Interviewer: The target is general transcription factor IIF subunit 2 from Platyhelminthes: MRREREDVLQDLFKAFERHQYYTFKDLVNLTKQPANYLQEILKEIGVFNSRPPHQNMWELKPEYRHYKEASKD

The starting antibody Fv, numbered sequentially along its heavy (H:) and light (L:) chains, is: VH: EVQLVESGGGLVQPKGSLKLSCAASGFPFSLYAYNWVRQAPGKGLEWVARIEKENGKYVTYYADSVKDRFTISRDDSQSMLYLQMNNLKTEDTAMYYCVRGKGSYWGQGTSVTVSS VL: DIQMTQSPASLSASVGETVTITCRASGNAGGRVAWFQQKQGKSPQLLVYNANTLKDGVPSRFSGSGSGTQYSLKINSLQPEDFGSYYCQHRSYTSATFGGGTKLEIK

Structure prediction before any mutation:
Amino acid sequence: MRREREDVLQDLFKAFERHQYYTFKDLVNLTKQPANYLQEILKEIGVFNSRPPHQNMWELKPEYRHYKEASKD
Amino acid sequence: EVQLVESGGGLVQPKGSLKLSCAASGFPFSLYAYNWVRQAPGKGLEWVARIEKENGKYVTYYADSVKDRFTISRDDSQSMLYLQMNNLKTEDTAMYYCVRGKGSYWGQGTSVTVSS
Amino acid sequence: DIQMTQSPASLSASVGETVTITCRASGNAGGRVAWFQQKQGKSPQLLVYNANTLKDGVPSRFSGSGSGTQYSLKINSLQPEDFGSYYCQHRSYTSATFGGGTKLEIK
């Protein structure tokens, strides 16, 4: 059921090009990955917001915000 | 631009040692798994080794033909992948490629010749 | 490890033809099969992964199919740039194996 990490990263980077903030549920639906696996990946590349205005939403860490995984539009 | 550049190949005698390097750039190196793949002259492709992250730790896998002789390693701070090759045999003669993940990017290769 | 028996070993075809290359796995490969193209003197390039998913930027005349032990790469309407060698690969949790390759030559 787990996809290759590279493919999941590509999907996440593409998603964050469209919107800065996502709930965990949205990211599970987008990637179709097991929650524990997705959370492991998100901890490495992202920041979880526990307070308003983007409470309970994930965003990319600053160092990844403009990264585009060698994919085309 | 994603780049993978291998180096460290050369001519070496049987039972000798050689260390290959792969310099990566243009992407966040620490997030990905890496493989070495080799190709003997005029022959097909052979997978050699993989290094990936599982549960926050690096794990390695090897083809039976190189197990206990070769060691894959990485330095995420310098974006470098390595292959230490010990007790080399003539059948290890090949072009060696650095490969990211499922094979989405390959270097141009570095040539290893094991000959008396 | 699952062994991949690739056929044919070589194939001659003309520009505009459609060709099919096959790989038989020694056990159920679970769809974790990829296809690579290698042009003379160049590094391999990924065409298809997970049996039937086309890598971004690969022309749609390439397609992969199969399940279980039987997998195929189809190339519709061959172009001059398609001639070269093709390899299937199975990836498991702990290893990978390549098929023996198919050399696709101009007729």

Designer: All structures and effects on binding here are computed predictions, not measurements.

Interviewer: What happens in the first trial, with H:L31S and H:Y32R?

Designer: Computed binding goes down. These CDR-H1 mutations trade hydrophobic and aromatic side chains for polar and charged ones. Neither version is placed reliably on the target, so contacts cannot say why. The starting design remains the current lead.

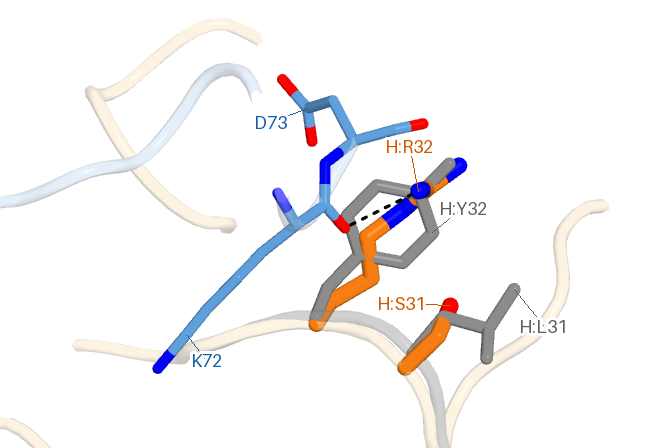
H:L31S and H:Y32R near target Lys72 and Asp73, with the old binder overlaid on the new pose, old side chains gray, new ones orange and target residues blue. Only one of the repeated predictions is pictured each time, with dashes for its possible hydrogen bonds; a bond that most other predictions lack is treated as absent in the text.

Interviewer: What about H:K102N, in CDR-H3?

Designer: It lowers computed binding. Asparagine shortens the side chain and removes a positive charge, but the docking is too uncertain to identify a lost partner.

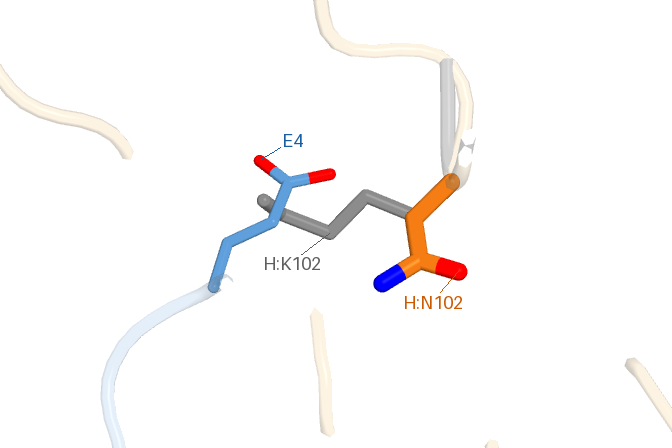
H:K102N near target Glu4, with the old binder overlaid on the new pose.

Interviewer: How does H:L31W fare?

Designer: Computed binding falls. Tryptophan offers a broader hydrophobic surface than leucine, yet the antibody has no dependable orientation with either.

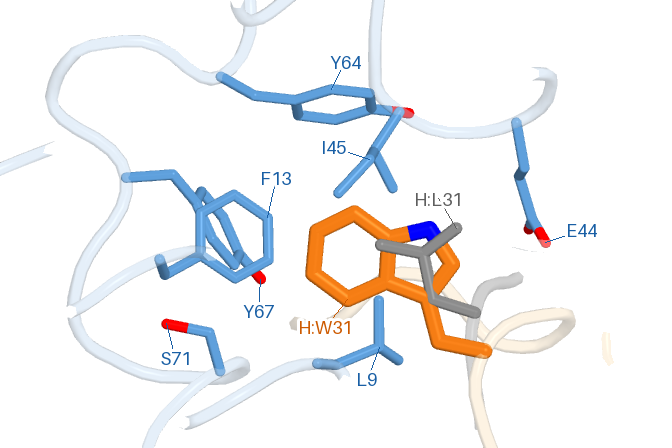
H:L31W among target Leu9, Phe13, Ile45, Tyr64 and Tyr67.

Interviewer: And H:Y32S together with L:R32Y?

Designer: The pair brings computed binding down. CDR-H1 loses a ring, while CDR-L1 gains one in place of a charge. With the complex unsettled, neither effect can be traced.

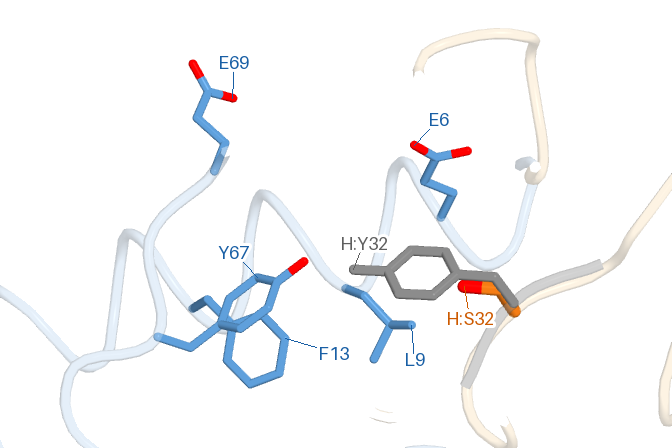
H:Y32S with target Glu6, Leu9, Phe13, Tyr67 and Glu69.

Interviewer: Suppose H:Y32S is paired with H:L31N?

Designer: Computed binding drops. Both neighbors become polar, leaving less hydrophobic surface to bury, though there is no trustworthy structure to confirm that explanation.

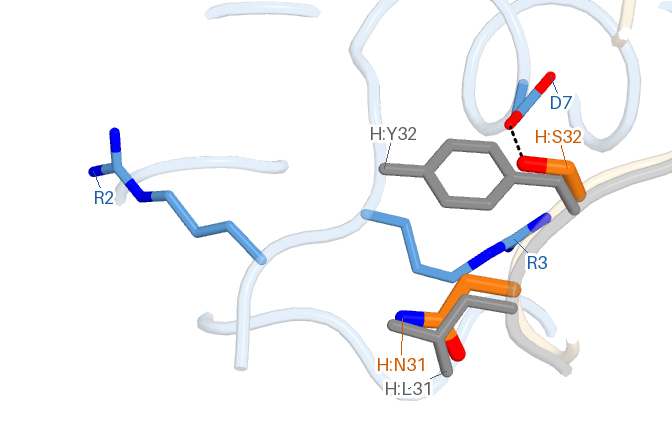
H:L31N and H:Y32S near target Arg2, Arg3 and Asp7, with the old binder overlaid on the new pose.

Interviewer: What do H:L31G and L:D56E do?

Designer: They send computed binding down. One removes a CDR-H1 side chain, and the other lengthens an acidic one in CDR-L2. Placement is still uncertain, and the starting design is still the current lead.

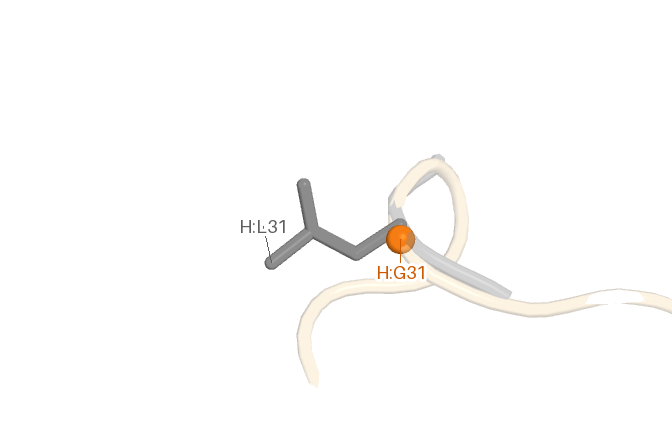
H:L31G, with the old binder overlaid on the new pose and no target residue close enough to draw.

Interviewer: What comes of H:G101S?

Designer: Computed binding goes up sharply, making this the current lead. The complex now has a credible arrangement, with H:Ser101 in CDR-H3 resting against target Glu6. Serine is less flexible than glycine, so it may steady the loop as well as supply a contact.

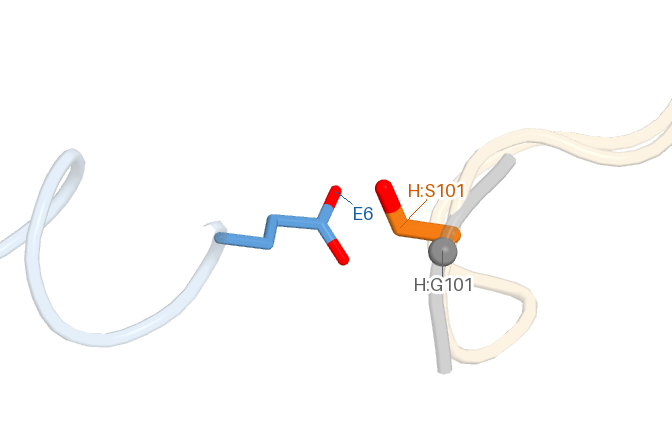
H:G101S beside target Glu6.

Interviewer: On that background, what about H:E52D and H:E54D?

Designer: Computed binding rises, and both are carried forward. Each shortens a CDR-H2 side chain while keeping its charge. H:Glu54 only grazes target Glu40, whereas H:Asp54 forms a salt bridge with target Arg2. The H:Gly56 backbone also gains a hydrogen bond to target Glu40. Neither H:Glu52 nor H:Asp52 holds a lasting contact, so the new charge pairing looks the likelier cause, but the mutations are not tested separately.

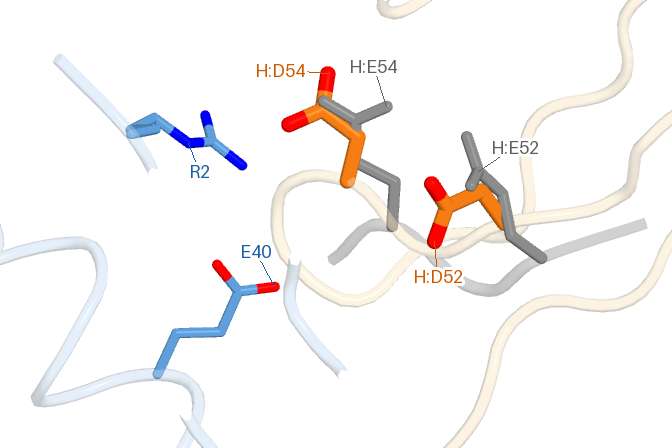
H:E52D and H:E54D with target Arg2 and Glu40.

Interviewer: How does H:S104R, in CDR-H3, turn out?

Designer: Computed binding goes down steeply, so the current lead stands. H:Ser104 hydrogen-bonds to target Glu6. Arginine makes salt bridges with target Glu6 and Asp7 and a hydrogen bond to target Gln10. However, the H:Asp54 salt bridge disappears, as do backbone hydrogen bonds from H:Gly56 to target Glu40 and H:Lys102 to target Glu6. Those losses may outweigh the local gains.

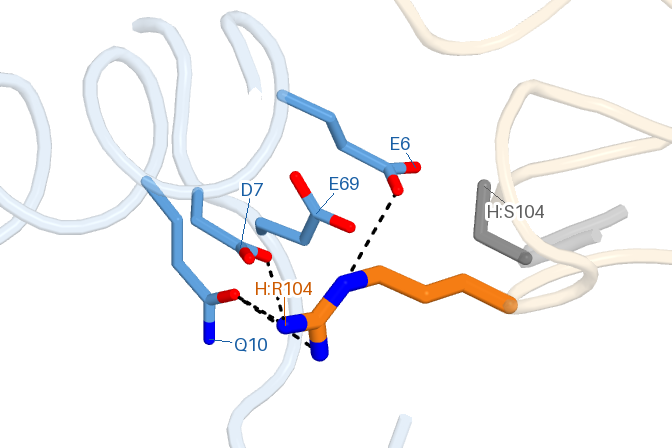
H:S104R with target Glu6, Asp7, Gln10 and Glu69.

Interviewer: What if H:L31W and H:S104R come together?

Designer: Computed binding goes up, and this becomes the current lead. H:Trp31 keeps leucine's contacts with target Leu9, Phe13, Glu44, Ile45 and Tyr64 and extends to Tyr67, plausibly covering this largely hydrophobic patch more fully. H:Arg104 forms a salt bridge with target Glu6 and hydrogen-bonds to the backbone of target Lys72 and Asp73.

Elsewhere, H:Ser30 gains a hydrogen bond to target Glu44, the H:Lys53 backbone bonds to target Arg5, and H:Arg50 pairs with target Glu4, while H:Phe27, H:Asn55 and the H:Lys102 backbone lose contacts. Each mutation lowers computed binding when tried singly, so their value seems to depend on context.

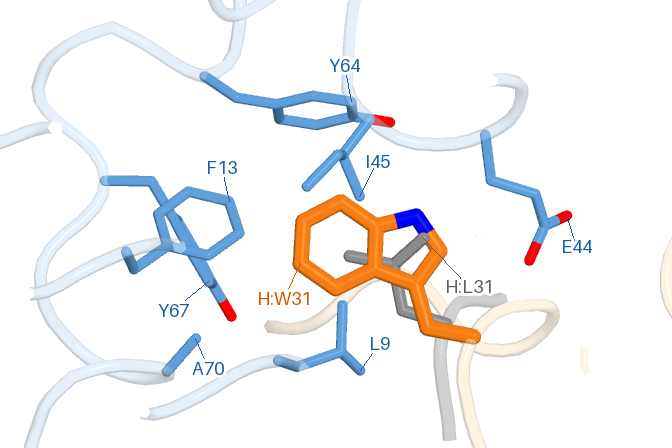
H:L31W among target Leu9, Phe13, Glu44, Ile45, Tyr64 and Tyr67.

Interviewer: Where do H:G26R and H:Y32V take it?

Designer: Far down in computed binding. In the current lead, H:Gly26 brushes target Tyr67, and H:Tyr32 lies against target Glu6 and Leu9. The variant no longer docks convincingly. Valine may be too short to replace the ring, or arginine may disturb the loop.

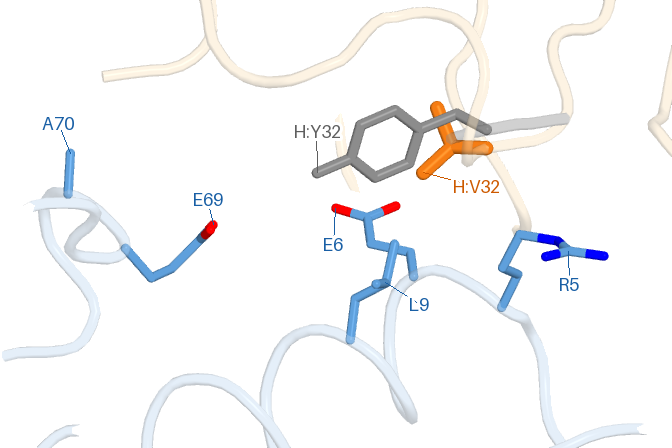
H:Y32V with target Arg5, Glu6, Leu9, Glu69 and Ala70.

Interviewer: And H:W31L with H:K102W?

Designer: Computed binding plunges. The antibody sits differently, with H:Leu31 against target Arg3, away from the hydrophobic patch. The salt bridge from H:Lys102 to target Asp7 gives way to tryptophan touching target Gln10. Losing either anchor could explain the shift.

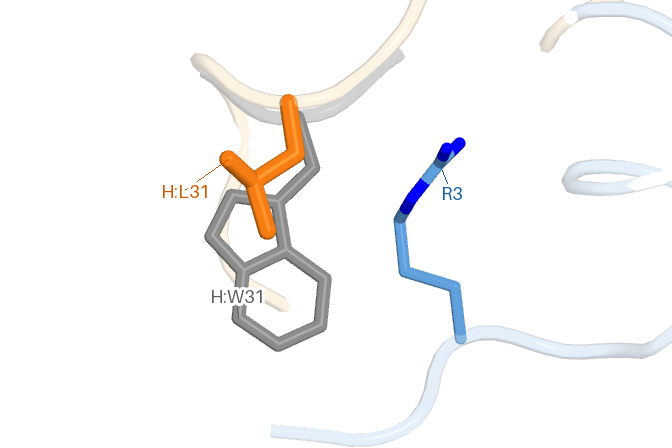
H:W31L near target Arg3, with the old binder overlaid on the new pose.

Interviewer: What is the effect of H:P28A and L:Y93P?

Designer: A large fall in computed binding. H:Pro28 nestles against target Tyr64 and Tyr67, while L:Tyr93 in CDR-L3 touches and hydrogen-bonds to target Arg2. Neither replacement maintains contact, and H:Lys53 and H:Arg104 lose hydrogen bonds. The original rings probably provide a fit that the replacements cannot, though their shares are unknown.

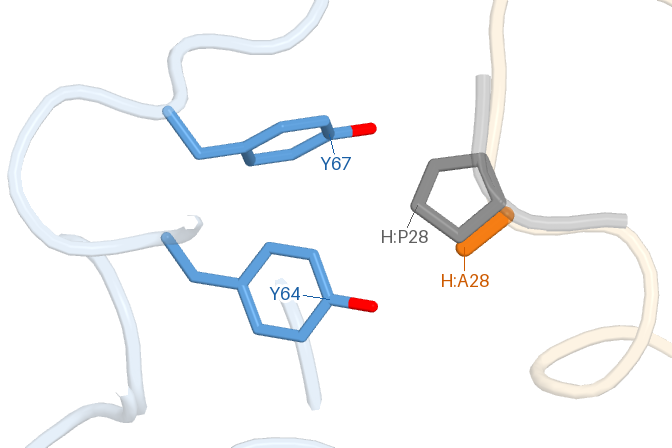
H:P28A beside target Tyr64 and Tyr67.

Interviewer: How about H:N55G with H:R104S?

Designer: Computed binding drops a long way. H:Asn55 hardly meets target Glu40, while glycine bonds to it through the backbone. H:Ser104 hydrogen-bonds to target Glu6 but gives up arginine's salt bridge and its hold on the target's tail. H:Pro28 also loses target Tyr64, and H:Tyr105 loses target Glu69. New contacts from H:Tyr32, H:Ser101 and H:Lys102 apparently fail to compensate.

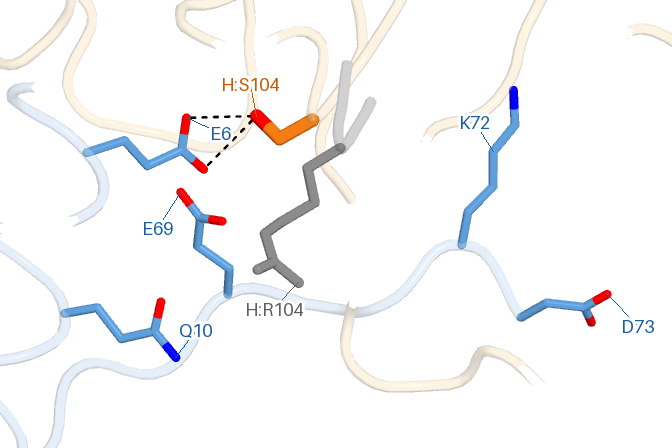
H:R104S with target Glu6, Gln10, Glu69, Lys72 and Asp73.

Interviewer: What follows from H:D52L and L:D56S?

Designer: Computed binding goes down heavily. H:Asp52 only skims target Arg5, and leucine finds no stable partner. L:Asp56 lies along target Lys72 and Asp73, hydrogen-bonding to the latter's backbone despite their like charges. Serine removes that repulsion and still bonds to target Asp73, but loses Lys72. H:Ser101 gains a hydrogen bond while H:Lys53 loses its own. Relieving the repulsion may not repay the lost fit, or the leucine may be responsible.

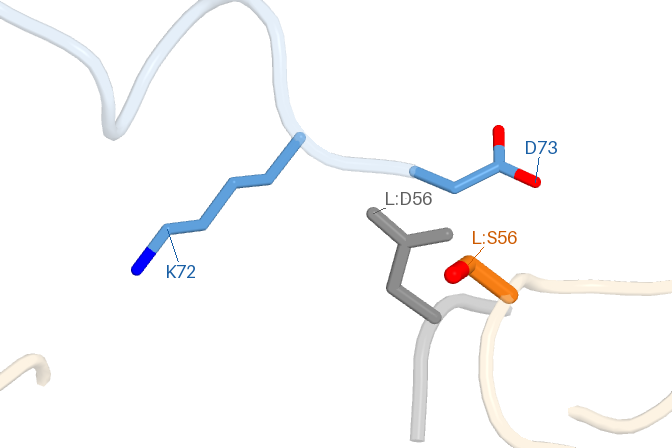
L:D56S beside target Lys72 and Asp73.

Interviewer: And the trial with H:D54N and L:Y93W?

Designer: Computed binding is much lower. Neutral asparagine loses the salt bridge to target Arg2. Tryptophan spreads across target Arg2, Arg3 and Glu4 but lacks tyrosine's hydrogen bond. H:Lys53 and L:Asp56 lose hydrogen bonds too. This charged stretch seems to prefer polar partners over extra bulk.

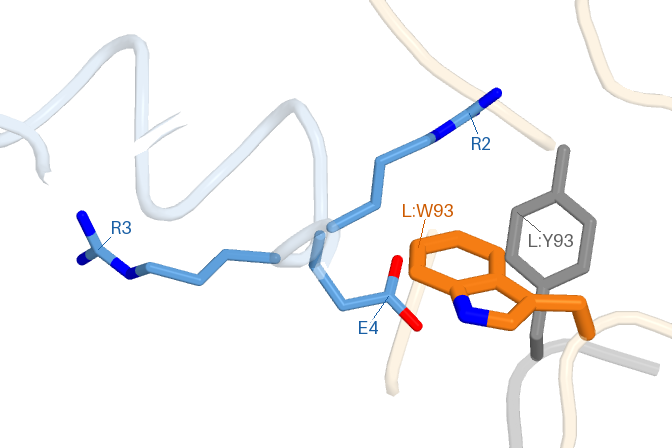
L:Y93W with target Arg2, Arg3 and Glu4.

Interviewer: What happens with H:Y32D and L:Y93G?

Designer: Computed binding falls sharply. The tyrosines that meet target Glu6, Leu9 and Arg2 are gone, and the antibody's placement becomes unreliable. Aspartate might repel target Glu6, and glycine offers target Arg2 no side chain, but neither explanation can be checked.

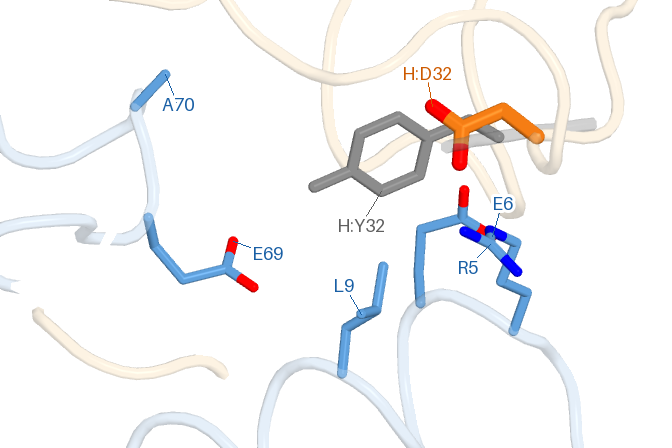
H:Y32D with target Arg5, Glu6, Leu9, Glu69 and Ala70.

Interviewer: What does H:Y32F do on its own?

Designer: It takes computed binding far down. Phenylalanine lacks only the hydroxyl and still lies against target Glu6 and Leu9, so local contacts don't explain the drop. Farther away, H:Arg104 settles against target Glu6 and releases the backbone of target Lys72 and Asp73, while L:Tyr49 loses its contact with target Asp73. The hydroxyl may support that arrangement indirectly.

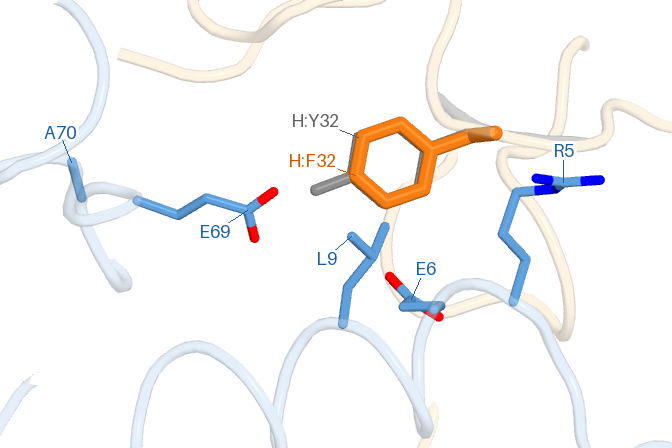
H:Y32F with target Arg5, Glu6, Leu9, Glu69 and Ala70.

Interviewer: Which design comes out best overall?

Designer: The one carrying H:L31W, H:E52D, H:E54D, H:G101S and H:S104R. Its computed binding is far above the starting design's, and its interface is predicted with confidence: VH: EVQLVESGGGLVQPKGSLKLSCAASGFPFSWYAYNWVRQAPGKGLEWVARIDKDNGKYVTYYADSVKDRFTISRDDSQSMLYLQMNNLKTEDTAMYYCVRSKGRYWGQGTSVTVSS VL: DIQMTQSPASLSASVGETVTITCRASGNAGGRVAWFQQKQGKSPQLLVYNANTLKDGVPSRFSGSGSGTQYSLKINSLQPEDFGSYYCQHRSYTSATFGGGTKLEIK

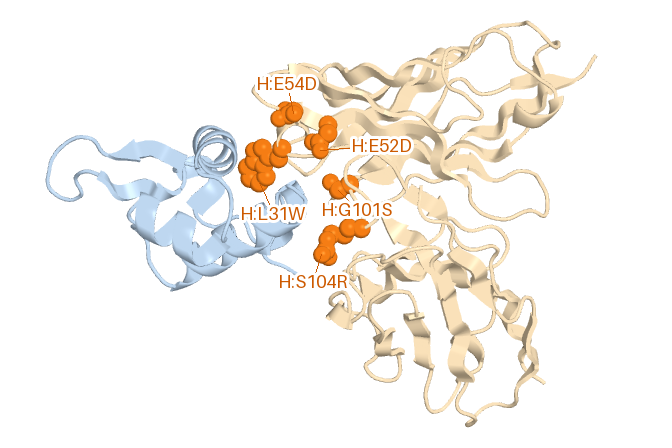
The whole final complex, with the target pale blue, the binder pale orange and side chains that differ from the start as orange spheres.

Interviewer: What does this target want from a binder?

Designer: The predictions favor rings in CDR-H1: H:Trp31 on the patch around target Leu9, Phe13 and Ile45, H:Pro28 against target Tyr64 and Tyr67, and H:Tyr32 with its hydroxyl intact. In CDR-H3 they favor H:Ser101 over glycine, surrounded by positive charges, with H:Arg100, H:Lys102 and H:Arg104 together meeting target Glu6, Asp7 and Glu69. The support for H:Trp31 and H:Arg104 is as a pair.

Around that core, the modelled interface uses complementary polar groups: H:Asp54 and L:Tyr93 for target Arg2, H:Arg50 and L:Arg91 for target Glu4, and H:Ser30 and H:Lys53 for target Glu44. H:Arg104 and L:Asp56 hold the target's tail. Many of these positions change only in pairs or not at all, so their individual needs are less certain.

The predictions argue against shrinking the CDR-H1 rings, trading salt bridges and hydrogen bonds for bulk, or gaining a local contact at the expense of the wider network.